# Substitutions in a minibinder against bacterial ribulose-phosphate 3-epimerase

Target sequence: MSSKLIAPSMLAADFGNLQRDIEMVNNSDADWFHIDVMDGHFVPNISYGMPVIQAIKKHATKPLDVHLMIEKPERYIEEFAKIGADIITVHYESTVHLHRTLRQIKATGCKAGVVLNLTTPVSVLEDILPECFMVLLMSINPGLAVRNSKISLISV

Starting binder, 86 residues: MEIKIKLKDDDPNVVISPVIIVTDGRIKIRVIIKDGGKQIFEIRVEMPDDIDESDVNEKMLRKFIELLKLVLKRLGLQVVDIDSDR

Predicted starting complex, target first:
Amino acid sequence: MSSKLIAPSMLAADFGNLQRDIEMVNNSDADWFHIDVMDGHFVPNISYGMPVIQAIKKHATKPLDVHLMIEKPERYIEEFAKIGADIITVHYESTVHLHRTLRQIKATGCKAGVVLNLTTPVSVLEDILPECFMVLLMSINPGLAVRNSKISLISV
Amino acid sequence: MEIKIKLKDDDPNVVISPVIIVTDGRIKIRVIIKDGGKQIFEIRVEMPDDIDESDVNEKMLRKFIELLKLVLKRLGLQVVDIDSDR
């Protein structure tokens, strides 16, 4: 049994034609919508927040995988869950309260995940894995893709 | 490329999806672990497509294998061999 992983990031969307791009992902082999939230503090870019995600949720027929590239993400977990996140992932490096934050995510009914920056060793996760539904290992520093390139996962 | 994982002792209720290396898109490795038909864990790895970044690809593969071993250890499973298909 094998599966092809397609996880288009909505950062690559044409925000002047967002519904068209949402429907393109809906009609594709994508497994979920990847939603990159950036706050300009944890990463050197600002992306988008709750109003854009609500617009995506309105039209999306696939799960919303919300990747929080924000410092102290515990401040907003309930709000992201309320607007329709299905998975919420937080960076290990973004909080000193990782165990509490993962349990906070699970308490909303969302699946909880943790993301590691390129240089963070996997061993830091050993005692936290029971709290996780998912782990994402990144090959680049978070936020760089928005600055330097188009992400082609949404292209025809 | 296919990666085959040999466990010391099988658990028939735990199913590990095939490790898939995808040559396009952002997520290159996805592993789903099921227990009794229910997905209980997922590993995702971002890897660059570019051959010129081979050192990063090797580092990410090593990190993936280390993470998989940690996750399986929490399930009471020990990986004793990992074999890659050419």
């Amino acid at each position: 049994m094998s599966s092809k992983l397609i996880a288009p990031s909505m950062l690559a969307a044409d925000f002047g034609n967002l519904q068209r791009d949402i429907e393109m992902v809906n009609n594709s082999d994508a497994d979920w919508f990847h939603i990159d939230v950036m706050d300009g503090h944890f990463v050197p870019n600002i992306s988008y927040g709750m109003p854009v995600i609500q617009a995506i949720k309105k039209h999306a027929t696939k799960p919303l995988d919300v990747h929080l590239m924000i410092e102290k993400p515990e401040r907003y977990i309930e709000e992201f869950a309320k607007i329709g996140a299905d998975i919420i992932t937080v960076h290990y490096e973004s909080t000193v309260h990782l165990h509490r934050t993962l349990r906070q995510i699970k308490a909303t009914g969302c699946k909880a995940g943790v993301v590691l920056n390129l240089t963070t060793p996997v061993s830091v996760l050993e005692d936290i894995l029971p709290e996780c539904f998912m782990v994402l290992l990144m090959s680049i520093n978070p936020g760089l893709a928005v600055r330097n390139s188009k992400i082609s996962l949404i292209s025809v | 490329m296919e990666i085959k994982i040999k466990l010391k002792d099988d658990d028939p209720n735990v199913v590990i999806s095939p490790v898939i290396i995808v040559t396009d898109g952002r997520i290159k490795i996805r592993v789903i672990i099921k227990d009794g038909g229910k997905q209980i864990f997922e590993i995702r790895v971002e890897m660059p497509d570019d051959i010129d970044e081979s050192d990063v690809n090797e580092k990410m593969l090593r990190k993936f294998i280390e993470l998989l071993k940690l996750v399986l250890k929490r399930l009471g499973l020990q990986v004793v061999d990992i074999d890659s298909d050419r």

The target is a bacterial ribulose-phosphate 3-epimerase. In the starting model, the binder's fourth strand pairs with the target strand running from M134 to M138. The binder's helix lies alongside, against target V122, E126, L129 and P130, while its third strand reaches target D31 and W32.

All structures here are models, and every binding outcome is a prediction computed from them, not a measurement. Each variant is made from the running best, initially the starting binder, and compared with it.

## F64→W

F64, in the binder's helix, only grazes target L137. With tryptophan there, predicted affinity is essentially unchanged, and the substitution is not kept. The larger ring makes the same marginal contact, so its extra surface seems to add nothing to the interface.

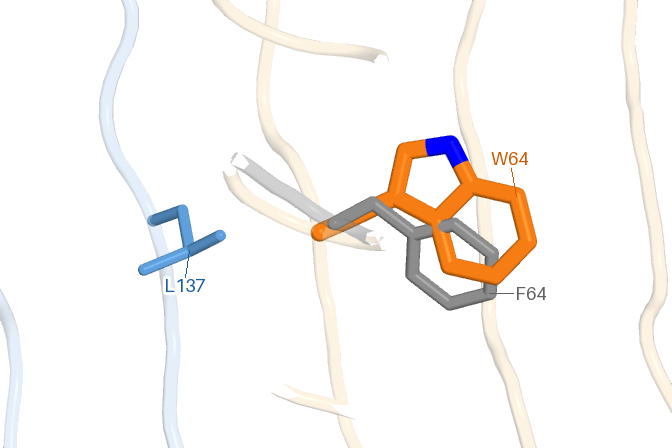
F64→W beside target L137, with the old side chain in gray, the new one in orange and target residues in blue. Only one of the repeated predictions is pictured each time, with dashes for its possible hydrogen bonds; the text goes by what most predictions agree on, which may be fewer bonds.

## R44→I + M60→Y

Binder R44, on the fourth strand, forms a salt bridge with target D65, packs against W32, M134 and L136, and makes backbone hydrogen bonds to V135 and L137. M60, in the helix, rests on target L137, M138 and S139.

The modelled interface deteriorates sharply, and the pair is dropped. I44 keeps the strand pairing but loses target D65 and W32. Y60 touches target L118 and S139 as the binder shifts. The missing salt bridge is a plausible cause, though the bulky tyrosine may share the blame.

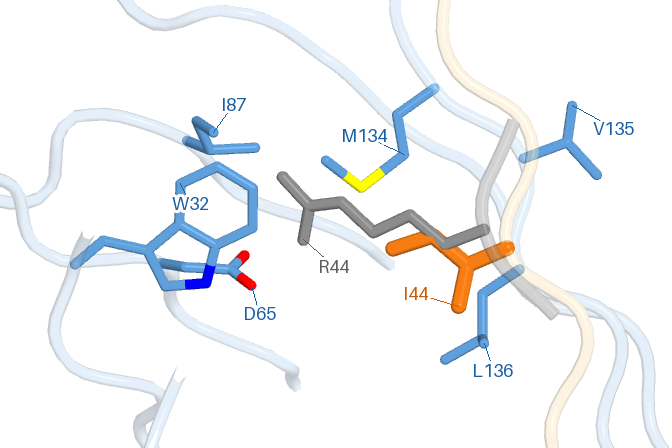
R44→I with target W32, D65, M134 and L136.

## V22→E

V22, on the binder's second strand, makes only glancing contact with target K4. Computed binding stays level with glutamate, so the running best stands. An acid near a lysine might form a salt bridge, but E22 hardly reaches target K4 either.

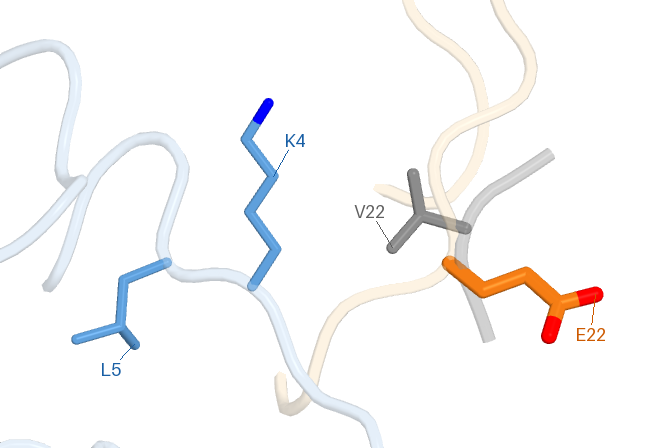
V22→E near target K4 and L5.

## E42→Q + V45→L

Both positions lie on the binder's pairing strand. E42 makes backbone hydrogen bonds to target F133 and V135 and packs against M134, while V45 sits on target L137.

Predicted affinity decreases steeply, and neither substitution is kept. Both new residues retain those contacts, but the binder moves, separating its M60 from target L137 and its K73 from target E126. Leucine is longer than valine and less inclined to form a strand, so it may fit poorly, but its effect cannot be separated from that of Q42.

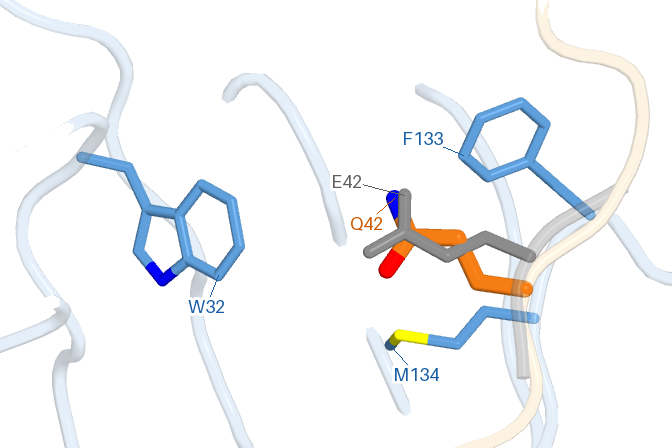
E42→Q with target W32, F133 and M134.

## P18→L + F64→L

Binder P18, on the second strand, has no lasting contact with the target, and F64 just brushes target L137. The pair leaves predicted affinity about where it was and is set aside. Neither leucine engages the target more than its predecessor. The binder shifts, and its I21 and T23 reach target V156 and I154, without a net benefit.

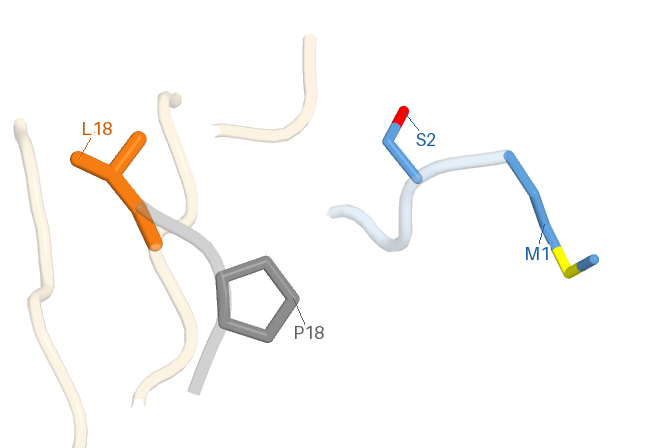
P18→L near target M1 and S2.

## I43→T + L70→F

I43, on the binder's pairing strand, lightly touches target V135. L70, in the helix, packs against target V122 and E126.

Together the substitutions are predicted to impair binding severely, and they are discarded. T43 gains a hydrogen bond to the backbone of target V135 and F70 adds target S123, but the binder moves and its K73 loses target E126. A polar residue in a probably sheltered spot, or a ring too large for the space between the helices, could outweigh the new contacts.

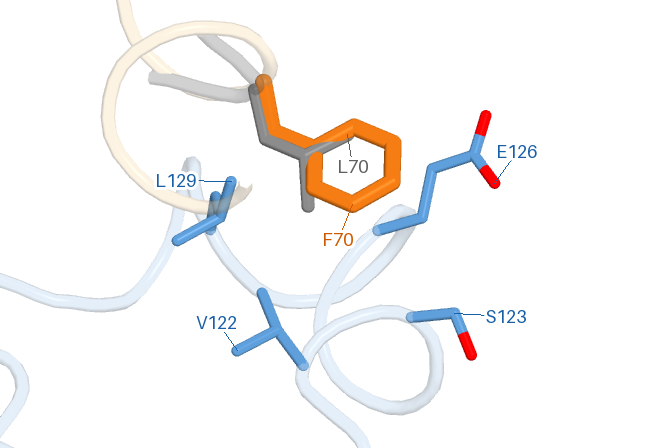
L70→F against target V122, S123, E126 and L129.

## F64→L

This variant changes only binder F64, with its faint contact to target L137. Computed binding holds steady, and phenylalanine stays. L64 is just as peripheral, although binder I21 picks up target I6. Position 64 appears indifferent to whether its hydrophobic side chain is aromatic.

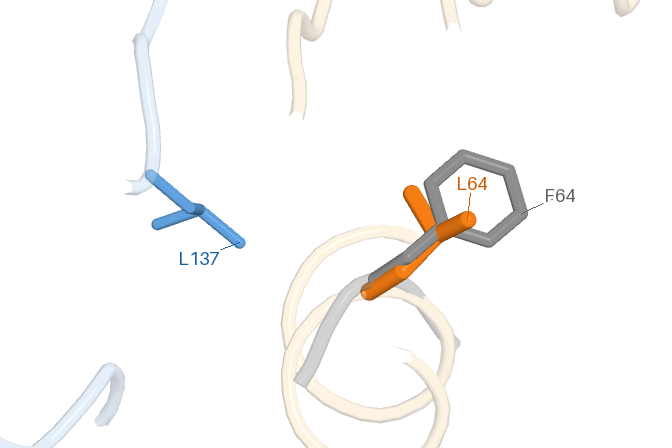
F64→L beside target L137.

## K59→M + F64→M

In the binder's helix, K59 leans on target L118 and F64 skims target L137. The modelled interface is neither better nor worse with two methionines, and they are not adopted. Each reproduces the old contact, although the binder shifts. The contact with target L118 probably relies on the lysine's hydrocarbon stem, which methionine can mimic, more than on its charge.

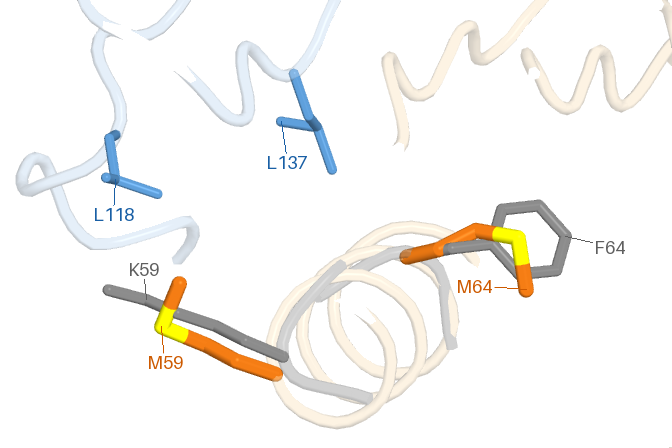
K59→M + F64→M with target L118 and L137.

## Q39→Y + R44→Q

On the binder's fourth strand, Q39 packs against target F133. R44 pairs with target D65 and lies across W32, M134 and L136.

Computed binding goes down, so the running best is unchanged. Y39 still contacts target F133. Q44 keeps the backbone bonds and the packing on target M134 and L136, but loses D65 and W32. A shorter, neutral side chain seems a poor substitute for arginine here, though Y39 may also contribute.

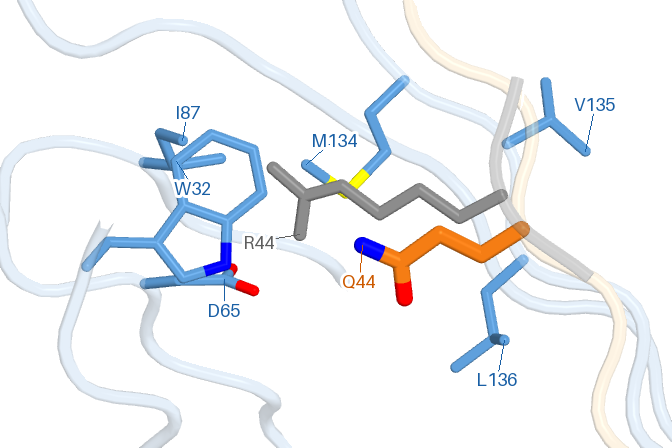
Q39→Y + R44→Q, shown at position 44 with target W32, D65, M134 and L136.

## R30→L + V56→N

Binder R30, on the third strand, forms a salt bridge with target D31 and packs against W32. V56, in the helix, scarcely meets target S139.

Predicted affinity shows no real change, and the pair is not retained. L30 has no steady target contact, and N56 remains marginal. Unless the two effects cancel, this salt bridge is worth little, perhaps because it lies at the rim, where water competes for the charges.

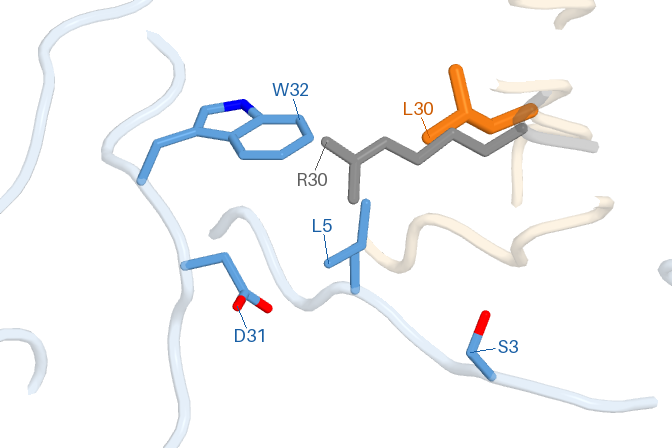
R30→L near target L5, D31 and W32.

## R44→Y + L70→F

Binder R44 links target D65 with W32, M134 and L136, while L70 lies on target V122 and E126. This combination is predicted to impair binding and is dropped.

Y44 keeps the backbone bonds but packs only against target L136. F70 spreads onto target L125 and L129 as the binder shifts. All three replacements of R44 lose the same salt bridge and accompany weaker predicted binding, which suggests that the arginine matters, although none is tested alone.

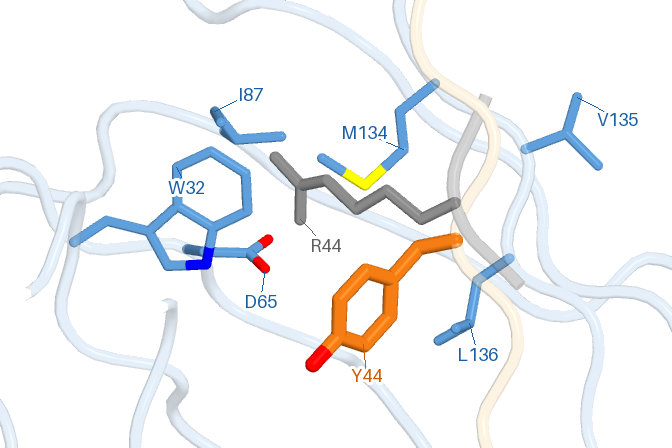
R44→Y with target W32, D65, M134 and L136.

## E66→R

E66, in the binder's helix, packs against target V122, a turn away from the acidic target E126. The modelled interface improves with arginine, and this variant becomes the running best.

The contacts do not explain the gain. R66 hardly touches target V122, binder L70 loses that residue, and binder K73 loses its salt bridge to target E126. Replacing a negative charge with a positive one near E126 may help through longer-range electrostatics.

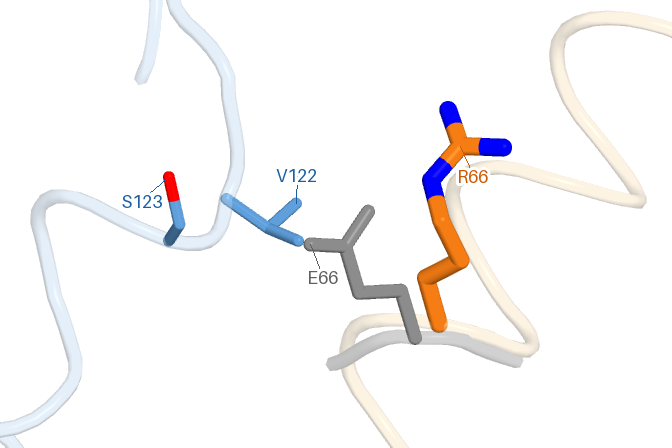
E66→R near target V122 and S123.

## E42→V + M60→A

In the running best, which now carries R66, binder E42 pairs through its backbone with target F133 and V135 and touches M134. M60 rests on target S139.

Predicted affinity increases, and both substitutions are carried forward. V42 keeps the backbone bonds and packs against target W32, F133 and M134. A60 largely withdraws from the target, while binder V19 and I21 both gain contact with target I6. Valine favors strands and suits this nonpolar patch, making it a likely contributor, but the small alanine may also let the binder settle.

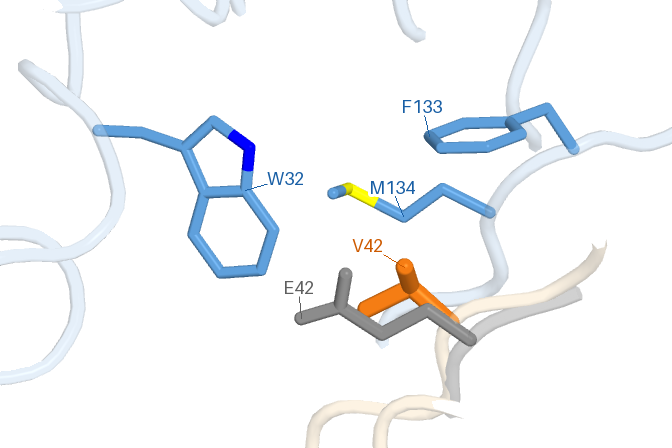
E42→V against target W32, F133 and M134.

## K34→R + V45→L

Binder K34, on the third strand, has no persistent target contact, and V45 packs against target L137. Computed binding goes down a long way, and the pair is rejected.

R34 only grazes target D31. L45 still touches target L137, but binder F41 loses target L129 and binder I21 loses target K4. Leucine at 45 now accompanies two large losses with different partners, which points to a tight space without proving it.

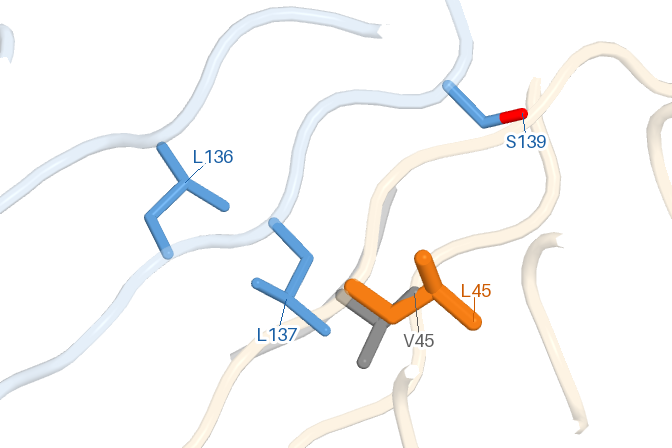
V45→L with target L136, L137 and S139.

## E46→Q

E46 extends the binder's strand pairing through backbone hydrogen bonds to target L137 and S139. Glutamine alone is predicted to impair binding greatly, so glutamate stays.

Q46 preserves both bonds and adds another to target S139, which leaves the loss without a local explanation. Elsewhere, binder R26 leaves target I140, and a salt bridge that R66 makes with target E126 in the running best disappears. The negative charge may help position the binder indirectly.

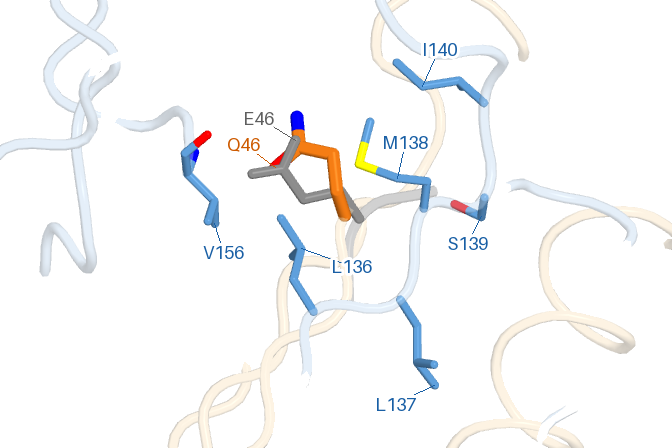
E46→Q with target L137, M138, S139 and I140.

## V56→I

In the running best, V56 of the binder's helix packs against target S139. Isoleucine makes no appreciable difference to computed binding and is not kept. It touches target L118 and S139 only lightly, so the added carbon seems to find no pocket to fill.

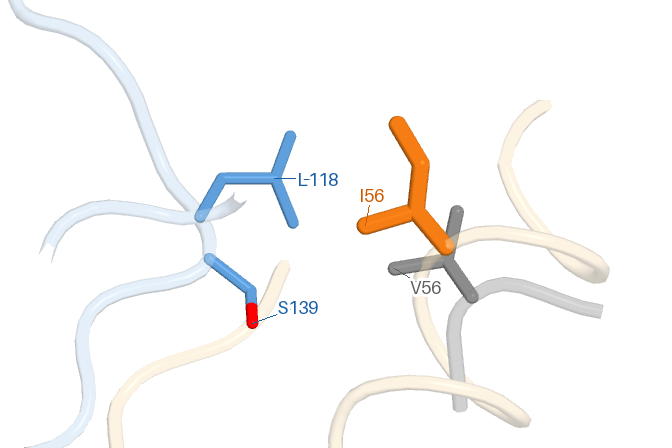
V56→I near target L118 and S139.

## L67→I

L67, in the binder's helix, bridges the target's helix and strand by packing against V122, V135 and L137. With isoleucine, predicted affinity decreases, and leucine is retained.

I67 keeps all three contacts and adds target L125, but binder I21 and P48 lose target K4 and S139. Isoleucine branches nearer the backbone and suits a helix less well, so it may slightly disturb the packing.

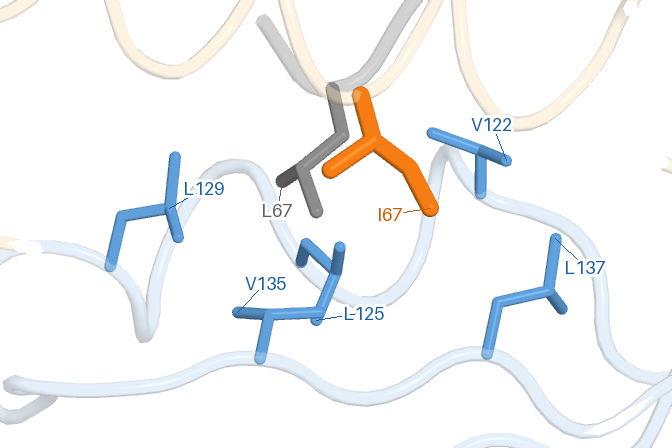
L67→I among target V122, L125, V135 and L137.

## The resulting design

The overall best carries E42→V + M60→A + E66→R. Its modelled interface is confidently predicted and much improved over the start.

Its sequence: MEIKIKLKDDDPNVVISPVIIVTDGRIKIRVIIKDGGKQIFVIRVEMPDDIDESDVNEKALRKFIRLLKLVLKRLGLQVVDIDSDR

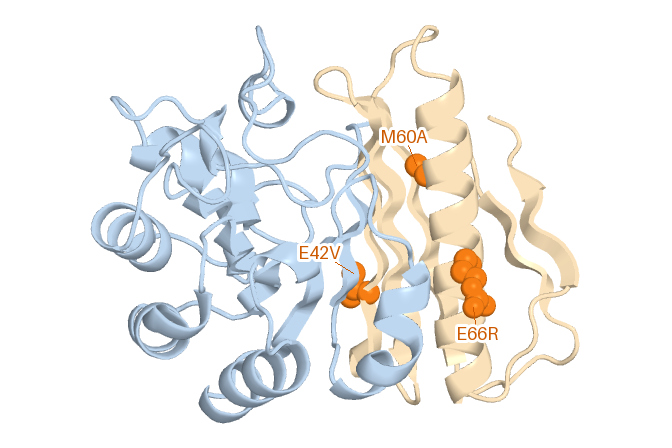
The whole complex, with the target in pale blue, the binder in pale orange and the side chains that differ from the start as orange spheres.

## What this target wants

The predictions favor a binder strand whose positions 42, 44 and 46 pair through the backbone with target F133, V135, L137 and S139. The preferred side chains are valine at 42 against target W32, F133 and M134 (a gain shared with alanine at 60), arginine at 44 reaching target D65, and glutamate at 46. Binder F41 and V45 add hydrophobic packing along this strand.

In the binder's helix, the models favor leucine at 67 over target V122, V135 and L137, and arginine at 66 near target E126. Binder K63 hydrogen-bonds to the backbone of target N117, L118 and T120, and V71 and R74 cover target L129, though these three are untested. Binder positions 18, 22, 30, 56, 59 and 64 tolerate the substitutions tried without predicted gain.

The clearest substitutions to avoid are glutamine at 46 and isoleucine at 67, each of which lowers predicted affinity alone. Replacing R44, or enlarging V45 or L70, also looks unfavorable, though that evidence comes only from pairs. Extra contacts are an unreliable guide here, since several variants add them while computed binding falls.